The binder covers a largely helical face of the carrier domain of nonribosomal peptide synthase roqA from Penicillium rubens, where methionine, isoleucine and leucine side chains lie among positively charged arginines.

The target's sequence is: KPTTEQERFVRASFATALSLNEEAIGMDDSFFALGGDSITAMRVLTLCRRRNMAISMQEFLSKNTVTLFCKHVILIQ

The binder, a nanobody, starts as: QVQLQESGGGLVQAGGSLRLSCAASGSISDDAIVGWYRQAPGKQREFVAISDDEESLYAGSVKGRFTISRDNAKNTVYLQMNSLEPEDTAVYYCNVFIGGVDYWGQGTQVTVSA

The predicted pose of the binder on its target:
């Protein structure tokens, strides 16, 4: 379960990019195991950047769960 | 909402070049993902190129030959296609993903003759 606003938003971004319900996204589910790919990953990164959260594609490939994303995201202004 | 209109398609001999344009009726913000896809007769639509403001990704079959770009001031997306091959023959579709929504154009035909 998400416990922070960042976690809620990142989980929602996974859901939007993958066309899944948010409830289908576990906090420790790999984005790629849920059916993600490089194209849908770029969508997650772009959605999060709109909310001033940045992570590189290279970093996301290894930090690919909601929990890991949130631990490694950089807040930008 | 956003309407997309492709242009620049046509008939070209193998080895030739074309530049496709995609004019958007609405604003394309810096946080949009722009893209090009194509569909050859009898095949499913396939990925060609996408880009955000930082990175571009290309299908392996077009990498090094095609370049996606955009001019946000003109709300226009481009695809420069060089070294065209007959296998590039398809209808090319412009795509913009912004605010969680995909927008698609009507397509422009590209035909590459041997």
């Amino acid at each position: 379960k998400p416990t922070t606003e960042q976690e809620r938003f990142v989980r929602a971004s996974f859901a939007t990019a993958l066309s899944l319900n948010e409830e289908a996204i576990g906090m420790d589910d790999s984005f790629f195991a849920l059916g993600g790919d490089s194209i849908t990953a770029m969508r997650v990164l772009t959605l999060c950047r709109r909310r001033n959260m940045a992570i590189s594609m290279q970093e996301f490939l290894s930090k690919n769960t909601v929990t890991l994303f949130c631990k490694h995201v950089i807040l930008i202004q | 909402q956003v309407q997309l209109q492709e242009s620049g398609g046509g008939l070209v001999q193998a080895g030739g070049s074309l530049r496709l344009s995609c004019a958007a009726s609405g604003s394309i913000s810096d946080d949009a993902i722009v893209g090009w896809y194509r569909q050859a007769p009898g095949k499913q639509r396939e990925f060609v190129a996408i880009s955000d403001d930082e990175e571009s990704l290309y299908a392996g079959s077009v990498k090094g030959r095609f370049t996606i770009s955009r001019d946000n001031a003109k709300n226009t997306v481009y695809l420069q296609m060089n070294s065209l091959e007959p296998e590039d023959t398809a209808v090319y579709y412009c795509n913009v993903f912004i605010g969680g929504v995909d927008y698609w154009g009507q397509g422009t035909q590209v035909t590459v003759s041997a």

Residues are numbered sequentially along each chain, not by an antibody scheme. Every gain, loss or lack of effect described here, like every structure, is estimated by computation rather than measured. Each step edits the parent, meaning the best design so far.

What does F97G do in the binder's CDR3 loop? It is predicted to be deleterious. The phenylalanine rests against target R43, and the glycine variant cannot be placed on the target with confidence. Removing the ring probably takes away useful packing against the arginine.

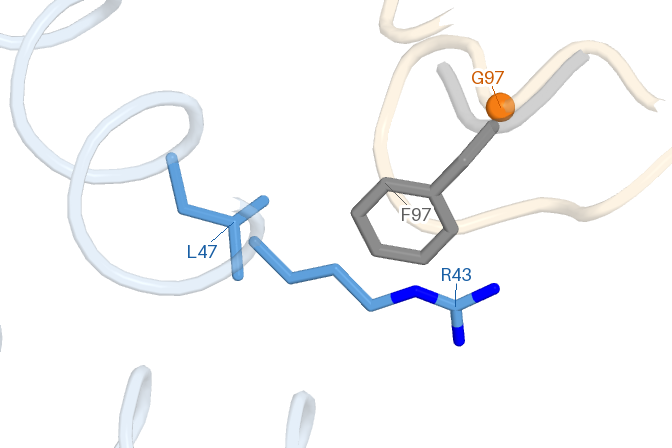
F97G is laid onto the parent's pose, with the old side chain in gray, the new residue in orange, and target R43 and L47 in blue. Each close-up shows one of several predicted models, with close polar atoms joined by dashes; the discussion ignores those that don't recur across predictions.

How does G99D, in the same loop, fare? The prediction is neutral, so the parent stays. Glycine only grazes target R50, whereas aspartate packs against it and forms a salt bridge. The cost of drawing charged groups out of water may cancel the attraction.

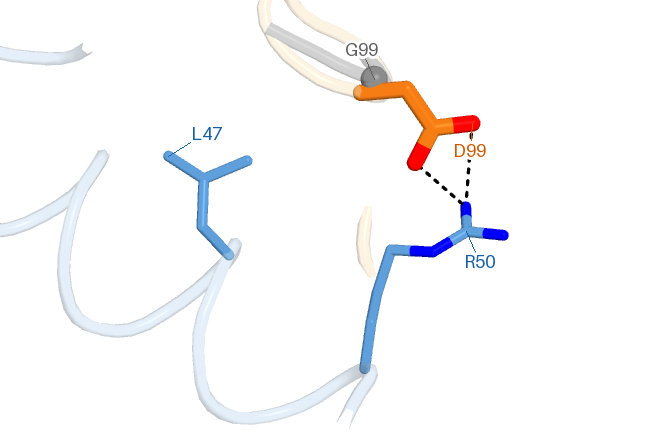
G99D is shown with target L47 and R50.

What follows from I50T in CDR2? A deleterious effect is predicted. The isoleucine lies against target I39 and M42, and no reliable pose emerges with threonine. A smaller, more polar side chain is likely a poorer match for this hydrophobic patch.

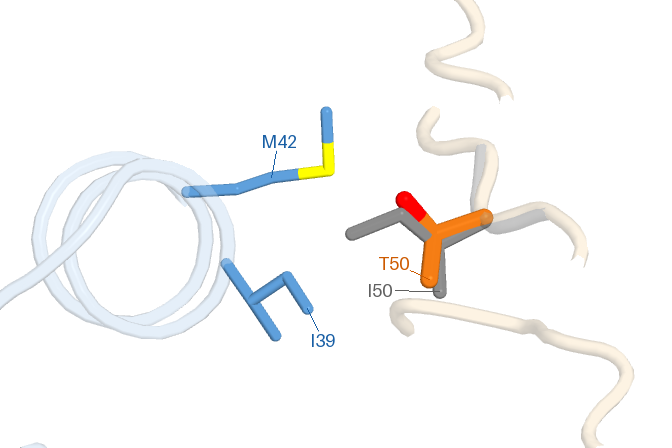
I50T is overlaid on the parent's pose beside target I39 and M42.

What if F97Y and D102Y are made together in CDR3? The pair is predicted to be deleterious. In the parent, binder F97 packs against target R43 while binder D102 pairs with its charge. The variant adds a hydroxyl to the ring and removes the acid, and its placement is uncertain. Neither edit can be blamed individually.

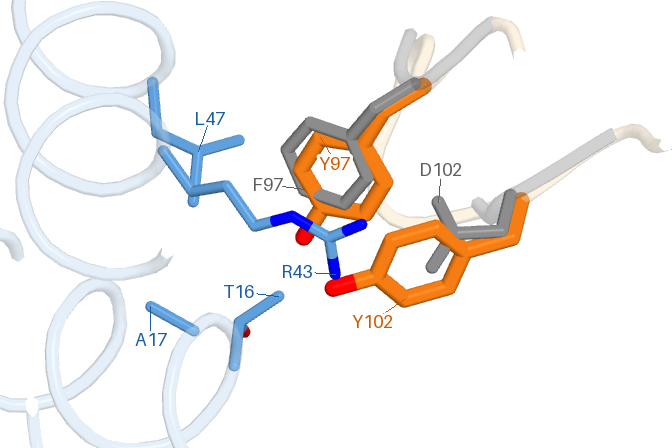
F97Y and D102Y are laid onto the parent's pose near target T16, A17, R43 and L47.

What is the effect of E55Y in CDR2? It is predicted to be neutral and is not kept. Glutamate merely brushes target M42 and M57, and tyrosine makes similarly faint contact with those residues and target S56. The ring apparently buries too little surface here to matter.

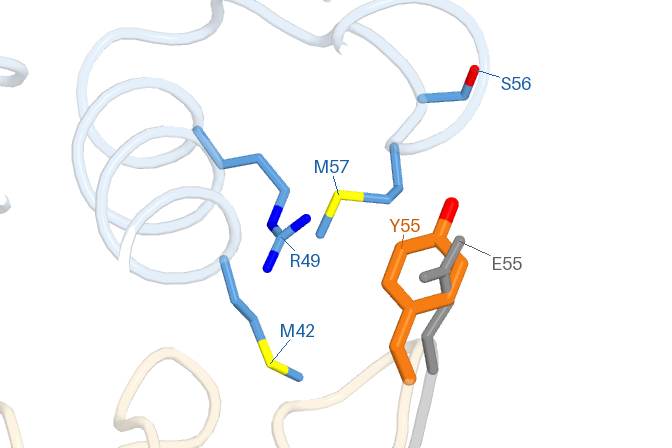
E55Y appears with target M42, R49, S56 and M57.

How does the design respond to G100E in CDR3? This step is predicted to be deleterious. The glycine lightly touches target T16 and L47, while the glutamate variant has no dependable pose. There may be little room for a charged side chain, or the loop may need glycine's flexibility.

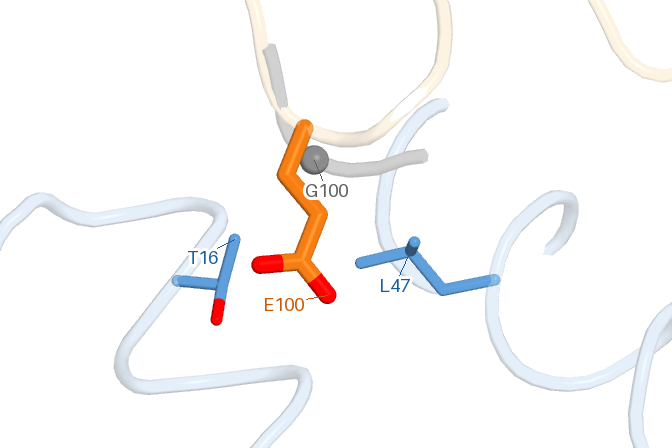
G100E is drawn beside target T16 and L47.

What about I33H in CDR1? The predicted effect is deleterious. Isoleucine sits centrally, against target M42, R43 and T46, and histidine leaves the binder's position unresolved. A flat, polar ring presumably fits this spot less well than a branched hydrocarbon.

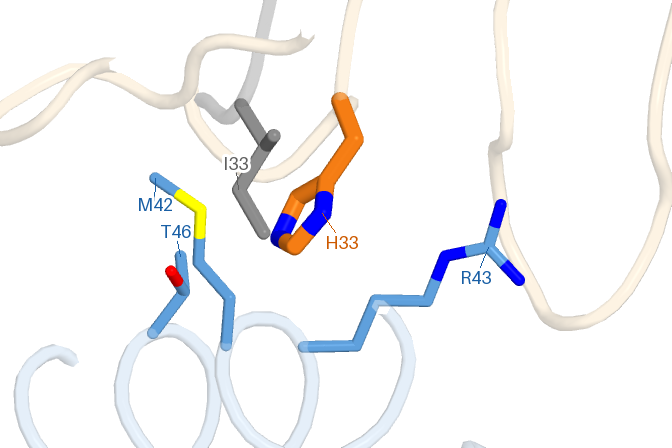
I33H is shown among target M42, R43 and T46.

What happens with E55A? The edit is predicted to be neutral, leaving the parent in place. Alanine retains a glancing contact with target M42 and loses the one with M57, which suggests that the glutamate contributes little.

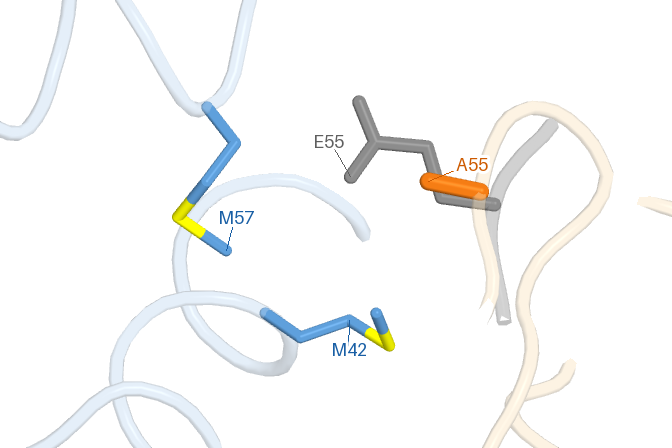
E55A appears next to target M42 and M57.

How does F97N compare with the parent? It is predicted to be deleterious. With a small amide replacing the ring that lies on target R43, the complex cannot be modelled confidently. As with glycine, lost packing surface is a plausible cause.

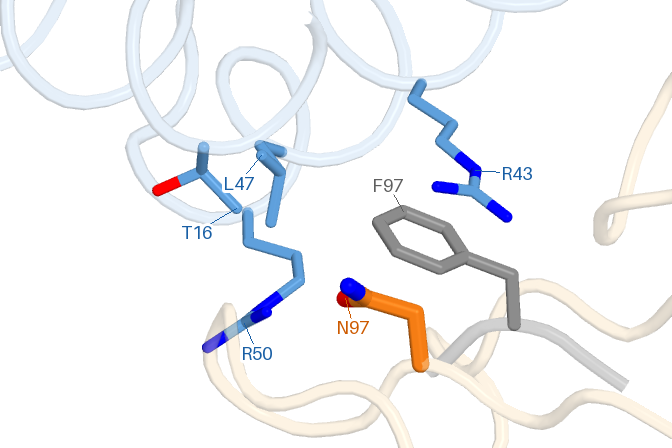
F97N is drawn with target T16, R43, L47 and R50.

What comes of combining D52N and E55Y in CDR2? Together they are predicted to be beneficial, and both enter the new parent. Binder position 52 keeps its packing against target M42 but gives up a salt bridge to target R49. At binder position 55, tyrosine now settles against target M42 and M57, whose flexible, sulfur-bearing side chains suit aromatic rings. Since E55Y alone is neutral, D52N seems to matter, either by itself or by helping the ring settle.

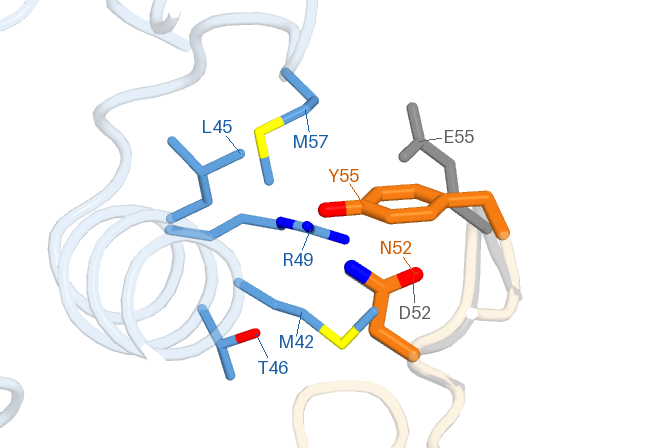
D52N and E55Y are shown with target M42, L45, T46, R49 and M57.

What does F97W do to this parent? It is predicted to be beneficial and is carried forward. Phenylalanine here packs against target R43 and L47, and tryptophan keeps both while reaching target T16. Elsewhere, binder D30 gains a salt bridge to target R50, and binder N52 a hydrogen bond to target T46. The broader ring probably covers this site more fully, consistent with the setbacks from glycine and asparagine.

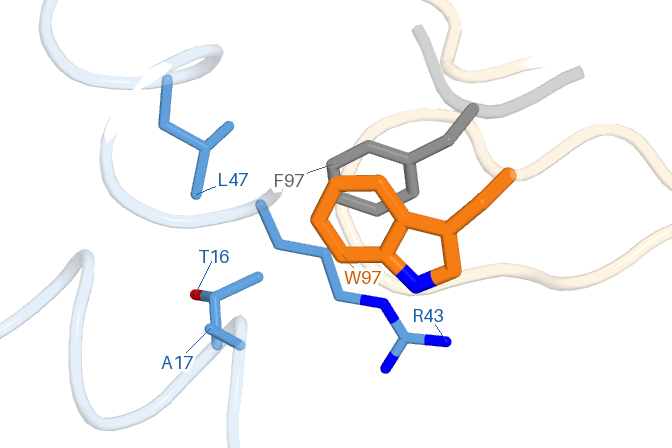
F97W appears among target T16, A17, R43 and L47.

Where does Y55V leave the design? The predicted result is neutral, and tyrosine stays. Valine holds on to target M42 but not M57. Meanwhile, binder D30 and N52 gain backbone hydrogen bonds with target R49, and N52 packs against target T46, which may offset the loss.

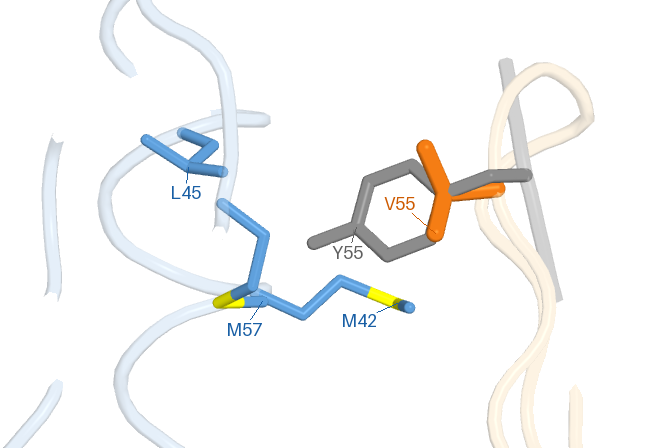
Y55V is drawn beside target M42, L45 and M57.

What is expected of S56T in the binder's CDR2? It is predicted to be neutral and is not adopted. Serine and threonine both just skim target M42. Binder Y55 loses its packing against that methionine, with no evident cost.

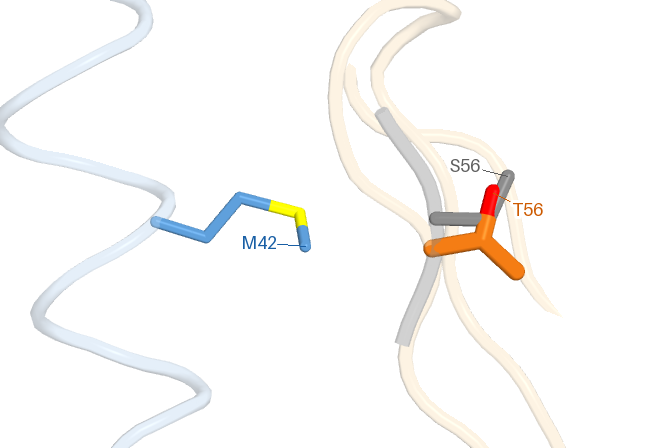
The binder's S56T edit is shown next to target M42.

How does the neighbouring edit L57D fare? It is predicted to be strongly deleterious. Leucine lies against target S38 and M42, and the aspartate variant yields no trustworthy pose. The likely reason is that a short, charged group both removes hydrophobic packing and resists burial beside methionine.

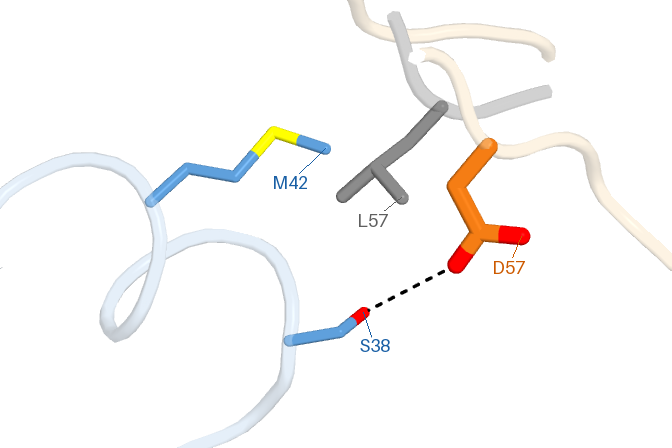
L57D appears with target S38 and M42.

What results from G99R in CDR3? The edit is predicted to be beneficial and joins the parent. Glycine here makes only marginal contact with target T16 and L47, whereas arginine packs along target L47 and R50, despite the latter's like charge. Binder D30 gains a backbone hydrogen bond with target R49, but the salt bridges from binder D30 to target R50 and from binder D102 to target R43 disappear. Given that aspartate is neutral here in the earlier parent, reach and packing may count for more than charge.

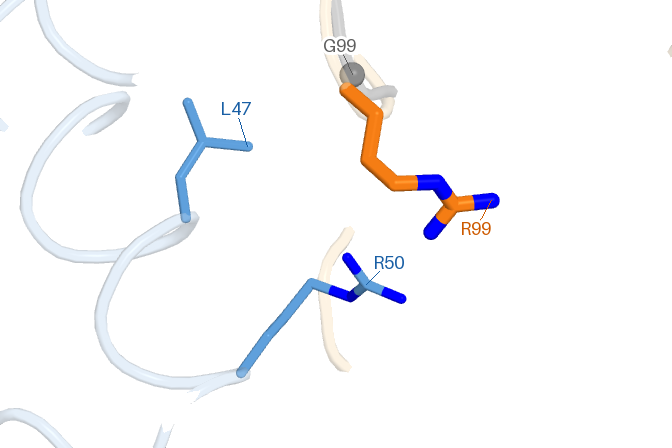
G99R is drawn with target L47 and R50.

What happens with E54W in CDR2? A neutral effect is predicted, so glutamate remains. Tryptophan keeps the packing against target R49 and trades the salt bridge for contact with target L45. Binder D30 also loses its backbone hydrogen bond with R49, and binder L57 its packing against target M42. The gains and losses seem to balance.

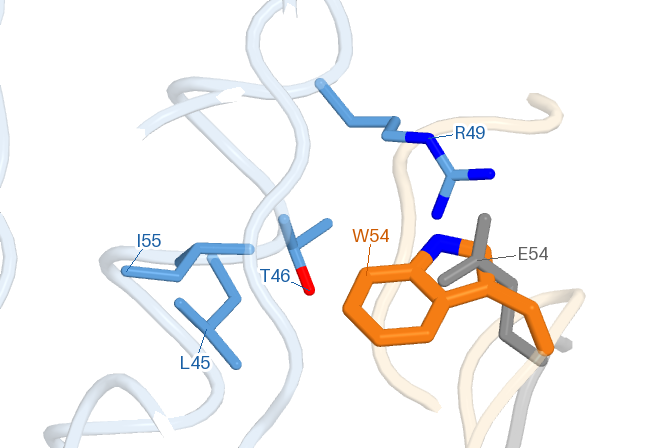
E54W is shown near target L45, T46, R49 and I55.

How does N52L affect the design? It is predicted to be severely deleterious. Asparagine packs against target M42, hydrogen-bonds to target T46 and makes a backbone hydrogen bond with target R49. Leucine packs against M42 and T46 but makes neither bond. Binder D30 and E54 also lose their hold on R49, although binder D31 gains a backbone hydrogen bond with T46. A small polar residue here probably helps organize the surrounding contacts.

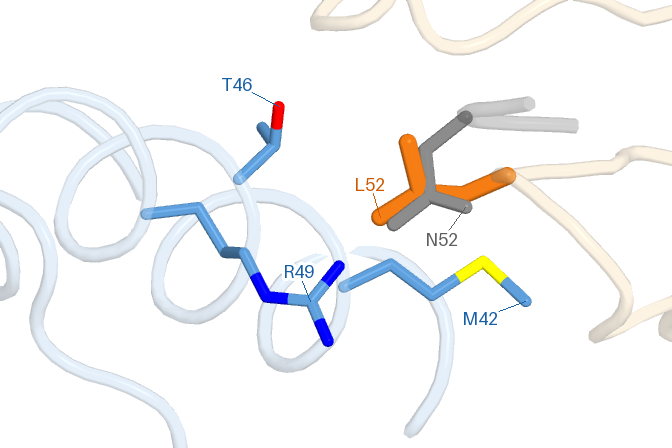
N52L appears beside target M42, T46 and R49.

The best design overall carries D52N, E55Y, F97W and G99R. It is predicted to be far better than the start, and its interface is modelled with confidence.

Its sequence is: QVQLQESGGGLVQAGGSLRLSCAASGSISDDAIVGWYRQAPGKQREFVAISNDEYSLYAGSVKGRFTISRDNAKNTVYLQMNSLEPEDTAVYYCNVWIRGVDYWGQGTQVTVSA

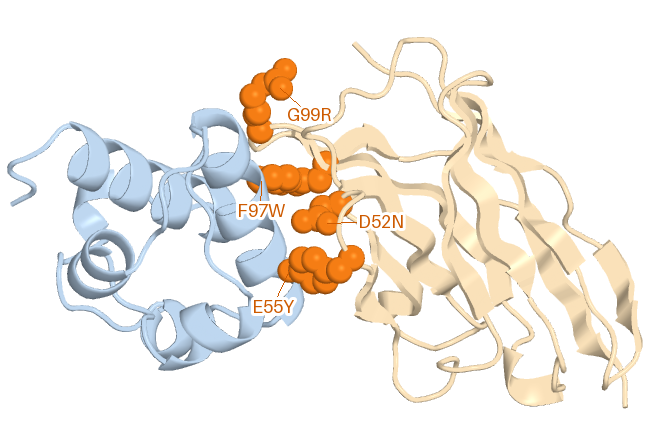
The whole final complex shows the target in pale blue and the binder in pale orange, with side chains that differ from the start as orange spheres.

Against this target, the predictions favor hydrophobic cover around target I39 and M42, supplied by binder I33, I50, L57 and framework F47. In CDR3, they favor tryptophan at 97 against target T16, R43 and L47, and arginine's long side chain at 99 along target L47 and R50. Polar contacts complete the interface: binder N52 bonds with target T46 and R49, binder D30 and E54 engage R49, and binder D31 pairs with R50. Binder positions 54, 55 and 56 tolerate the alternatives tried, with tyrosine or valine at 55 serving about equally alongside N52.

The predictions argue against polar replacements at binder positions 33, 50 and 57, small residues at 97, glutamate at 100 and leucine at 52. Despite the target's arginines, they favor close packing and well-placed hydrogen bonds over simply adding negative charge.